# An antibody Fv against a bacterial carrier domain

The target is a bacterial carrier domain-containing protein: MLDNHPQILSVVQEVIHQSSGVSLDRITPESTLFDDLAIDSIDMVDILFNLERKYAIELKIGEIEQYSKAEMGNEPFEIDQVITEKGLEVLRRIIPEIDATKLVQGITIHDIIRLITVRSLANMVAVQIDKKNS

The starting Fv, with its heavy and light chains each numbered sequentially: VH: QVQLQESGPGLVKPSETLSLTCAVSGYSISSLYYLGWIRQPPGKGLEWIGSINKRGNTYYNPSLKSRVTISVDTSKNQFSLKLSSVTAADTAVYYCAGEEDPGVVPGNWGQGTLVTVSS VL: QSVLTQPPSVSAAPGQKVTISCSGSSSKIERRLVSWYQQLPGTAPKLLIYDLFGRTSGIPDRFSGSKSGTSATLGITGLQTGDEADYYCGTVDSSKVLVFGGGTKLEIK

Folding the sequences together gives this model.
Amino acid sequence: MLDNHPQILSVVQEVIHQSSGVSLDRITPESTLFDDLAIDSIDMVDILFNLERKYAIELKIGEIEQYSKAEMGNEPFEIDQVITEKGLEVLRRIIPEIDATKLVQGITIHDIIRLITVRSLANMVAVQIDKKNS
Amino acid sequence: QVQLQESGPGLVKPSETLSLTCAVSGYSISSLYYLGWIRQPPGKGLEWIGSINKRGNTYYNPSLKSRVTISVDTSKNQFSLKLSSVTAADTAVYYCAGEEDPGVVPGNWGQGTLVTVSS
Amino acid sequence: QSVLTQPPSVSAAPGQKVTISCSGSSSKIERRLVSWYQQLPGTAPKLLIYDLFGRTSGIPDRFSGSKSGTSATLGITGLQTGDEADYYCGTVDSSKVLVFGGGTKLEIK
Repeated sequence: MLDNHPQILSVVQEVIHQSSGVSLDRITPESTLFDDLAIDSIDMVDILFNLERKYAIELKIGEIEQYSKAEMGNEPFEIDQVITEKGLEVLRRIIPEIDATKLVQGITIHDIIRLITVRSLANMVAVQIDKKNS
Repeated sequence: QVQLQESGPGLVKPSETLSLTCAVSGYSISSLYYLGWIRQPPGKGLEWIGSINKRGNTYYNPSLKSRVTISVDTSKNQFSLKLSSVTAADTAVYYCAGEEDPGVVPGNWGQGTLVTVSS
Repeated sequence: QSVLTQPPSVSAAPGQKVTISCSGSSSKIERRLVSWYQQLPGTAPKLLIYDLFGRTSGIPDRFSGSKSGTSATLGITGLQTGDEADYYCGTVDSSKVLVFGGGTKLEIK
């Protein structure tokens, strides 16, 4: 839960509703955006844009691979799209907002974005607001 | 990985309706986030025709919208293109495409089928 | 005419790098979902990279994409003769209409 930002979760839910047309009663904190809510990539781009503008923050969800590789040194982040064990360790540290129990051996970078829940996105917003204000 | 195969007549007479079918395998068509048609006139670039998303909404290229229908037959795991009132300008290689990730872009393409509009 | 502008051709030697630009005349590319396609001679186009998901399966990491403001860029490093192809950008906005650029022919000399 977003302890220091009690309104962020409801704002995220409303932005998802407005961008995608998914009814508010279906947008639960545990819903995955892509698979549970059937949100597509252009809806996601619109959601991210609106949240970034509202809070004057950057949400770099589309750059997860780039940021993960920067933490890998000379070790490969993925082999033929499958994330390495070292890559999974980096992801758990860099994106703690994603449920670490879902970061299992065999997943691809495309799988990571599909794990984002409404709560995960709200946590990412809260983290970026905290970084901006510190 | 999703696989797609276009089928339909290679020759269509002017003023008639071009009708193509795309057979989908590897996935249930209802699980795909994108189903689309793209064409390429010989020696020219790509032109998007239209798409249908996982929620069943259709979207069409505005320049073709009055002549285009895209539909899905989930029981046959197929989707189709109808383009009415064709002219020689509609001669092209026609591609179907689908995407299993939540992208709204043509991810996996069929091999394409040439349709010639000629009397 | 296409809303998206690409250079008609670029060329480079094997092992070098190139960038291929894709720019909108009056619209912000950063609000659009950007995608890149490779079309080898005589074959169907293949999706290389698209927003949020990055490279598709089988595409080596020497292919990369970026976007800023009104332009998007496809980068290819370590050029190989097999990279000789036509390259298209595509964008999708909230209207769900896909627009392709005019294409860029990459020649490996």

Every structure and effect described here is a computed prediction, with no laboratory measurement behind it.

## The light-chain loops and heavy CDR3

Light E30R/L52Q/F53I/G54A gives a predicted loss against the starting design. Light Leu52 lies against target Ser41, Met44 and Val45, and glutamine leaves that patch. Light Phe53 meets target Phe34, His110 and Ile113; isoleucine reaches Met44 but keeps only Ile113 of the three. Poorer nonpolar packing is a likely cause, and the start remains the running best.

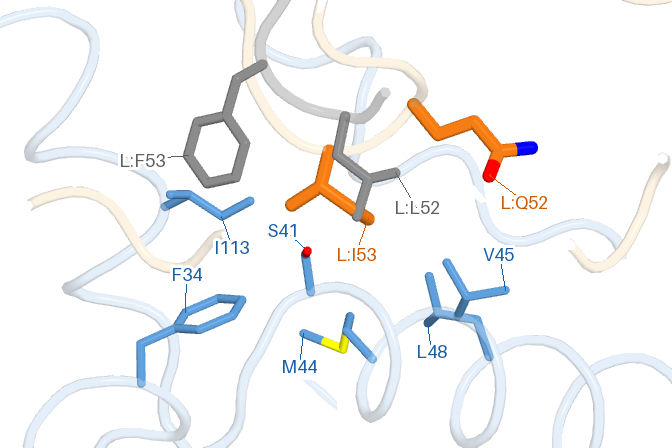
Light F53I and L52Q near target Phe34, Met44 and Ile113, the old binder overlaid on the new pose, with old side chains gray, new ones orange and target residues blue. Throughout, dashed lines are the polar contacts of just the one model drawn; the description keeps to bonds found in a majority of the models.

With light L33S/K96I, computed binding goes down sharply. Light Leu33 ordinarily covers target Ser41 and Ile42, while light Lys96 forms salt bridges to target Asp40 and Asp43. Serine offers less packing surface and isoleucine no charge, though the mutant cannot be placed reliably enough to read its contacts.

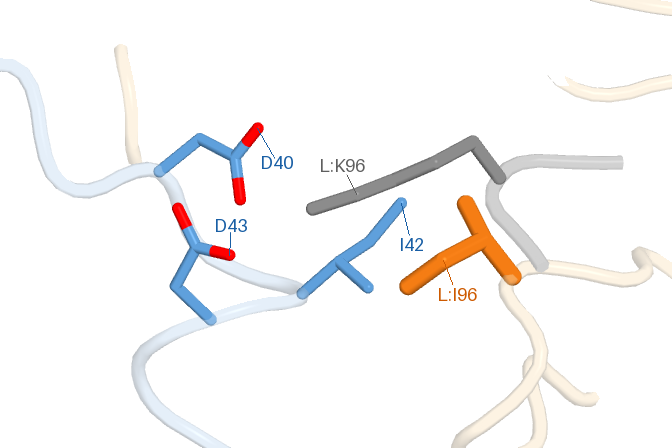
Light K96I beside target Asp40, Ile42 and Asp43.

Heavy P102W with light F53A brings a large predicted loss. Tryptophan keeps the proline's contacts with target Phe34 and Arg114 and reaches Ile113, but alanine only grazes target His110. Added bulk on the heavy chain apparently does not substitute for the light chain's ring.

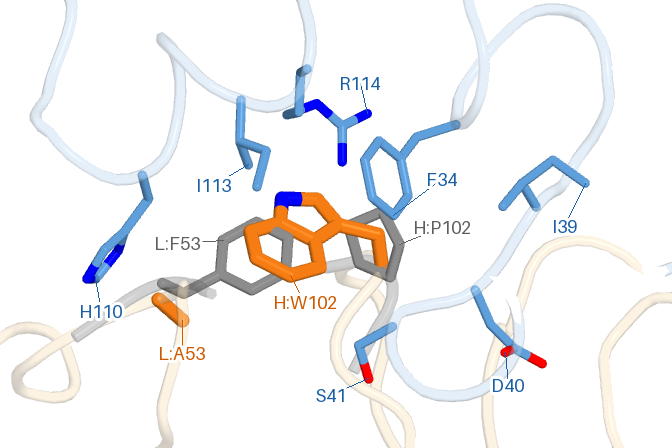
Heavy P102W and light F53A among target Phe34, His110, Ile113 and Arg114.

For heavy D101E with light Y50I/G54N/T56L, the predicted effect is negative. Heavy Asp101 hydrogen-bonds to target His110 and pairs with Arg114. The longer glutamate does neither, suggesting that reach matters as well as charge. Light Tyr50's contact with target His110 also goes, while light Asn54 gains a hydrogen bond to target Glu65.

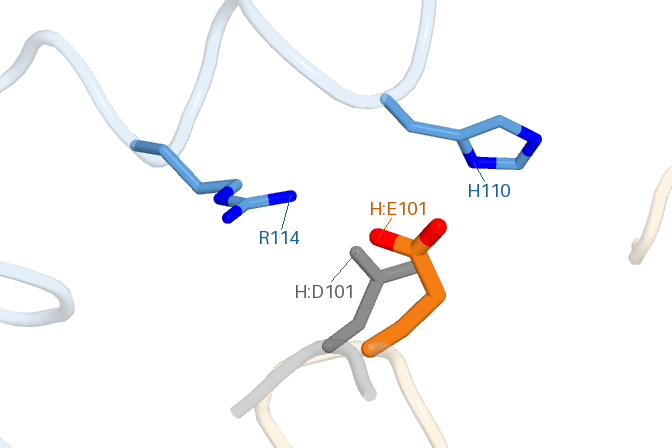
Heavy D101E with target His110 and Arg114.

Computed binding goes down with light L33K/L52P. Lysine finds target Glu52 in a shifted pose, and proline trades the leucine's patch for target Leu48. The new salt bridge comes with the loss of an old one, between light Arg31 and target Asp46.

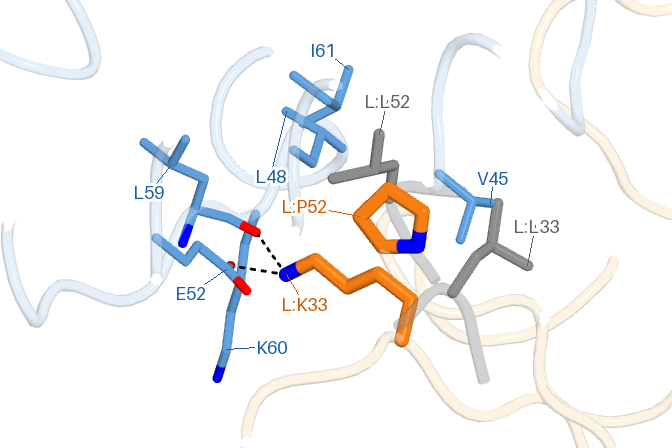
Light L52P and L33K near target Val45, Leu48 and Glu52, the old binder overlaid on the new pose.

## Around target Asp40 to Asp43

Light T56A/K96R leaves computed binding about level. Arginine reproduces the lysine's salt bridges to target Asp40 and Asp43 and its contact with Ile42, so either cation seems to serve. Light position 56 is marginal before and after. Neither change is kept.

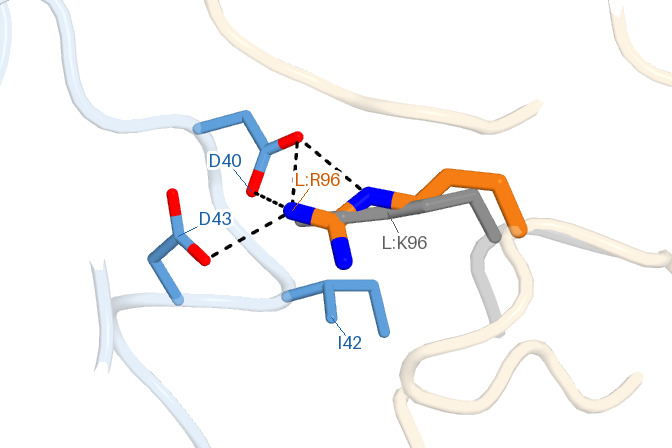
Light K96R beside target Asp40, Ile42 and Asp43.

The predicted effect of heavy P102M/G103S with light R31S/L33A is roughly neutral. Methionine retains target Phe34 and Arg114 and adds Ile113, while the shortened light side chains give up the bridge to target Asp46 and most of their packing. The pose shifts, and light Tyr50 hydrogen-bonds to target Ser41. Gains may offset losses; the start is still the running best.

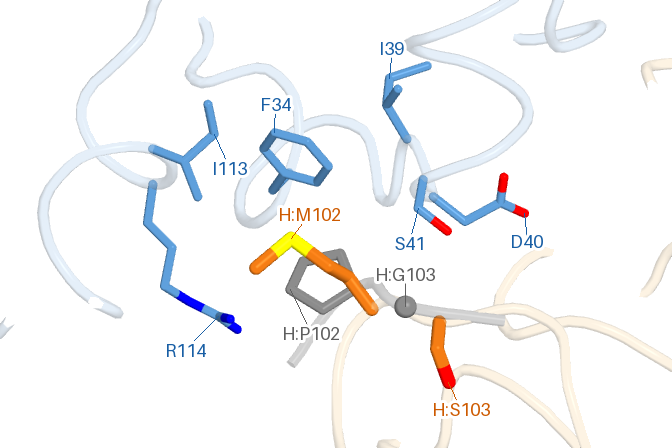
Heavy P102M and G103S near target Phe34, Ser41, Ile113 and Arg114.

Heavy G103D/V104D with light T56D/K96R yields a predicted gain and becomes the running best. Where heavy Val104 simply rested on target Asp40 and Ile42, aspartate hydrogen-bonds to Ser41 and to the backbone of Ser41 and Ile42. These residues begin a helix, where exposed amides generally welcome a carboxylate, perhaps enough to outweigh repulsion from Asp40. Heavy Asp103 also bonds to target Ser41, light Asp56 makes a backbone hydrogen bond to target Gln81, and light Arg96 preserves the salt bridges. No single change can take the credit.

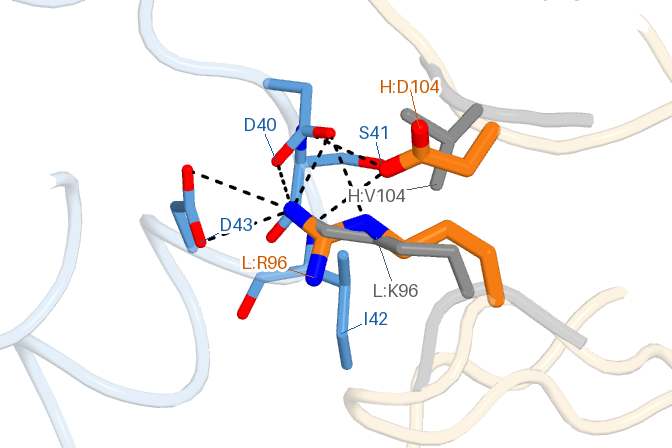
Heavy V104D and light K96R at target Asp40, Ser41, Ile42 and Asp43.

A large predicted loss follows light R32A/S57H/S94L/R96K. The changed residues do not explain it: lysine keeps the salt bridges, alanine stays peripheral, and histidine and leucine gain contact with target His110 and Asp46, respectively. The cost may be indirect, since heavy Asp104 loses hydrogen bonds to target Ser41, and heavy Asp101 its bond to target His110.

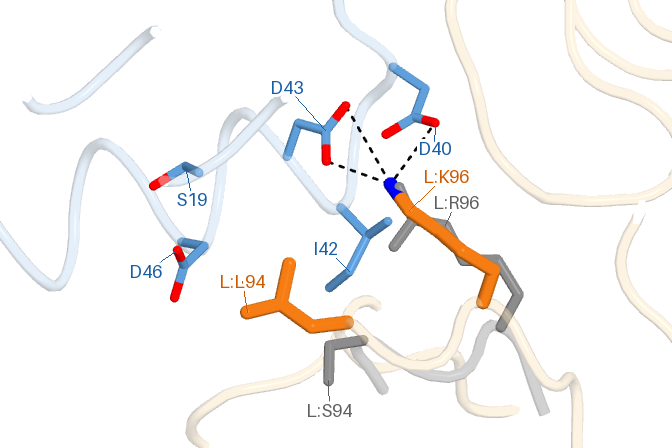
Light R96K and S94L near target Asp40, Asp43 and Asp46.

Computed binding hardly moves with heavy R55S/D103A/D104P and light D56V, which are not carried forward. The aspartates' hydrogen bonds disappear, while heavy Tyr34 gains one to target Asp40. That bond and relief of charge repulsion may compensate, so the aspartates appear replaceable.

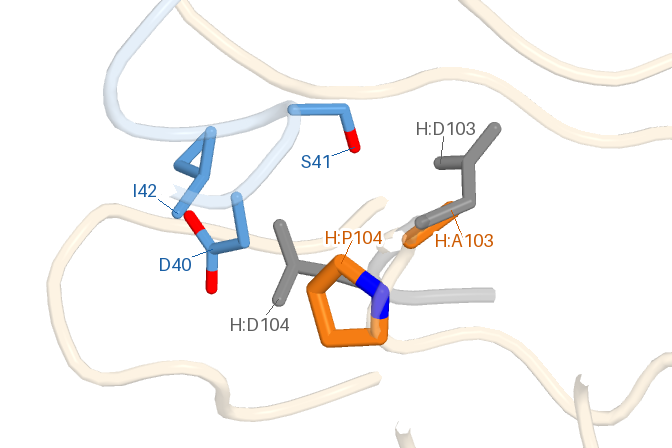
Heavy D104P and D103A beside target Asp40, Ser41 and Ile42.

## The Phe34 and Met44 surface of the target

Heavy P102V with light D51N has a strongly negative predicted effect. Valine still touches target Phe34 and Arg114 but lacks the proline's main-chain hydrogen bond with Ser41, and heavy Asp103 also lets go of that serine. Light position 51 has little direct contact either way. Altered loop shape is possible, but the contacts do not settle which change is responsible.

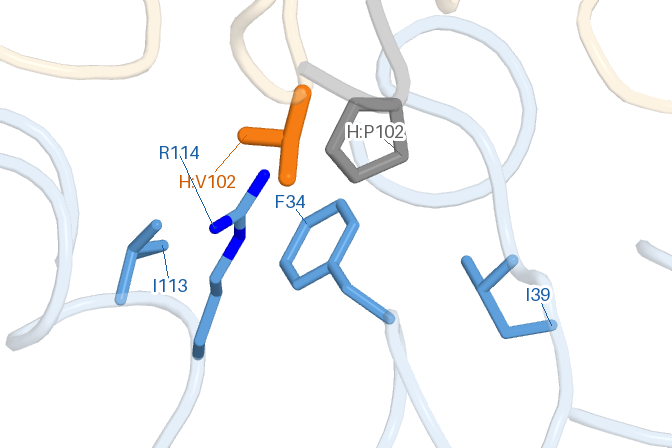
Heavy P102V among target Phe34, Ile39, Ile113 and Arg114.

Heavy Y33W with light Y50F/L52I/F53V sends computed binding far down. Isoleucine preserves the leucine's contacts, and tryptophan adds packing on target Phe34, Ala38 and Asp40. However, light Phe50 leaves target His110, and light Val53 scarcely reaches the surface the phenylalanine covered. The missing ring is again a plausible cause.

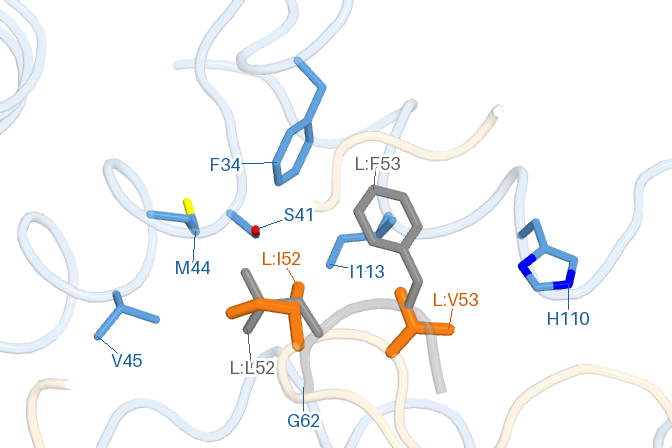
Light L52I and F53V near target Phe34, Met44, His110 and Ile113.

Light R32T/R55F/S94Q/R96T produces a large predicted loss. Light position 55 exchanges salt bridges to target Glu65 and Glu78 for packing against Ile64, Ile109, Ile112 and Ile113, while light positions 32 and 94 stay marginal. Light Thr96 abandons target Asp40 and Asp43, and the new nonpolar contact may be too little to repay the lost charge pairs.

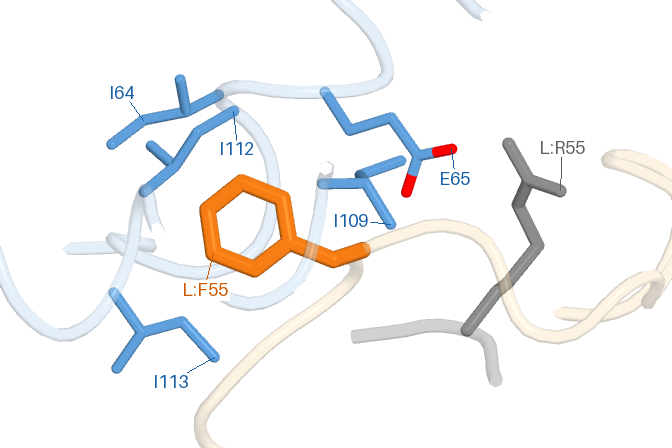
Light R55F among target Ile64, Glu65, Ile109, Ile112 and Ile113, the old binder overlaid on the new pose.

For light F53D/R55K, the predicted effect is strongly negative. Aspartate loses the ring's contacts with target Phe34, His110, Ile113 and Arg114, lysine finds no stable partner, and the pose shifts. A small charged group is probably a poor match for this partly nonpolar surface.

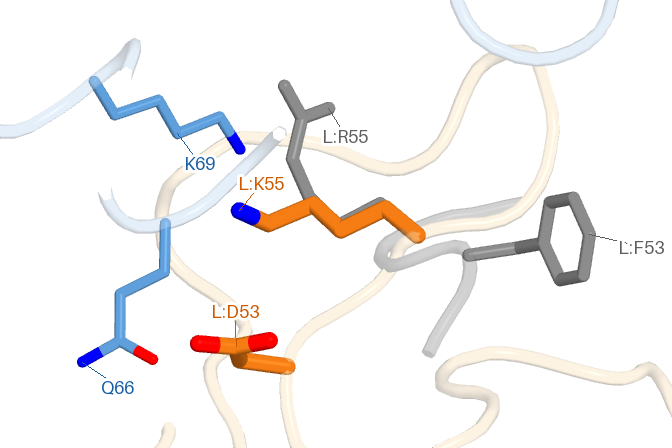
Light F53D and R55K near target Gln66 and Lys69, the old binder overlaid on the new pose.

Computed binding goes down with heavy D103S/D104L and light L52F/S94G. Heavy Leu104 packs much as the original valine did, and the aspartates' hydrogen bonds vanish. Light Phe52 keeps the leucine's patch and adds target Gly62, while light Gly94 remains peripheral. Because removing the aspartates was tolerated earlier, their loss alone is an incomplete explanation.

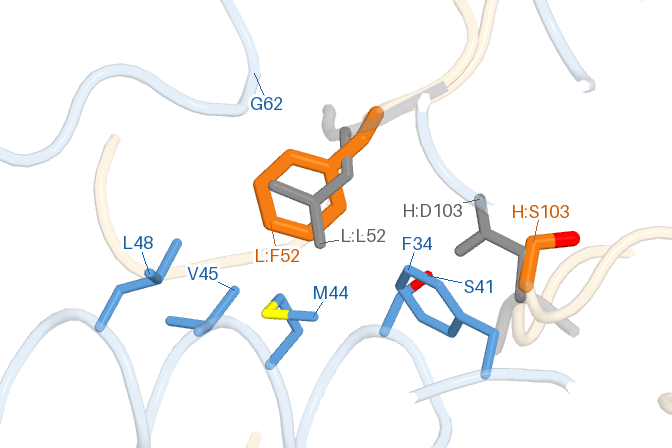
Light L52F and heavy D103S near target Ser41, Met44, Val45 and Gly62.

## The light-chain rim

Light K28D/I29L/E30R/R55S gives a predicted gain and becomes the running best. Light Arg30 now lies against target Phe49, which light Asp28 only brushes; light Leu29 makes no lasting contact. Light Ser55 surrenders the arginine's salt bridges but hydrogen-bonds to target Glu65 and removes a positive charge near Lys69. Either site may contribute, although E30R also appeared in the first mutant, a predicted loss.

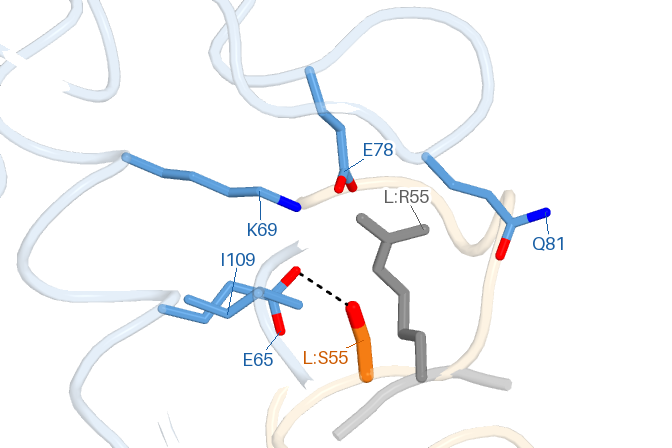
Light R55S with target Glu65, Lys69 and Glu78.

With light R32Q/D56A, computed binding goes up, and both changes are kept. The contacts offer no clear reason. Glutamine skims target Ile42 and Val45 as arginine did, light position 56 has no stable partner before or after, and light Ser55 loses its side-chain bond to target Glu65.

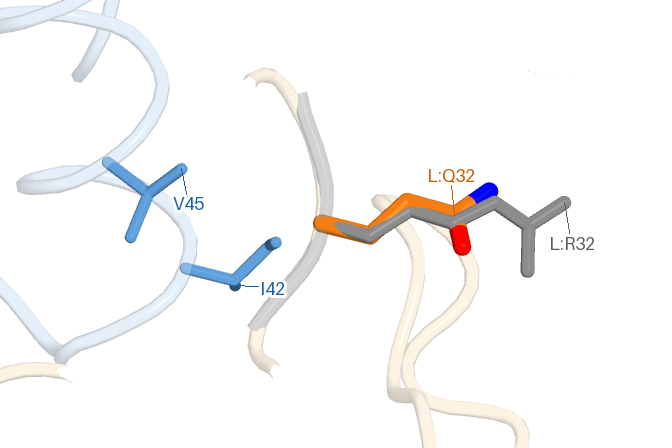
Light R32Q beside target Ile42 and Val45.

## The whole interface

This last mutant is the overall best, with a large predicted gain over the start and a confidently modelled interface. It carries heavy G103D/V104D and light K28D/I29L/E30R/R32Q/R55S/T56A/K96R.

Its sequence: VH: QVQLQESGPGLVKPSETLSLTCAVSGYSISSLYYLGWIRQPPGKGLEWIGSINKRGNTYYNPSLKSRVTISVDTSKNQFSLKLSSVTAADTAVYYCAGEEDPDDVPGNWGQGTLVTVSS VL: QSVLTQPPSVSAAPGQKVTISCSGSSSDLRRQLVSWYQQLPGTAPKLLIYDLFGSASGIPDRFSGSKSGTSATLGITGLQTGDEADYYCGTVDSSRVLVFGGGTKLEIK

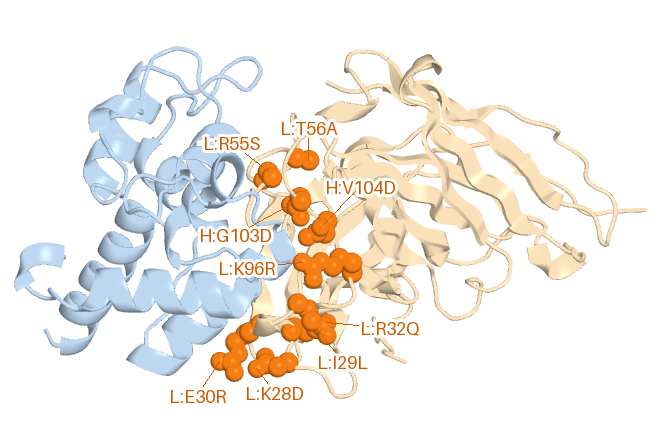
The final complex, with the target pale blue, the binder pale orange and side chains that differ from the start as orange spheres.

The predictions favor phenylalanine at light 53 against target Phe34, His110 and Ile113, supported by light Leu52 on target Met44 and Val45 and light Tyr50 on target His110. Every mutant replacing one of these shows a predicted loss, though always alongside other changes. They also favor matched charges: lysine or arginine at light 96 for target Asp40 and Asp43, and aspartate at heavy 101 for target Arg114.

Near target Ser41, heavy Pro102 followed by hydrogen-bonding aspartates is a favored arrangement, although alternatives are tolerated. At the rim, the preferred combination includes light Arg30 by target Phe49 and a small polar light Ser55 by target Glu65. The predictions argue against shrinking or charging light 53, removing the cation at light 96, and adding nonpolar bulk at the expense of established contacts.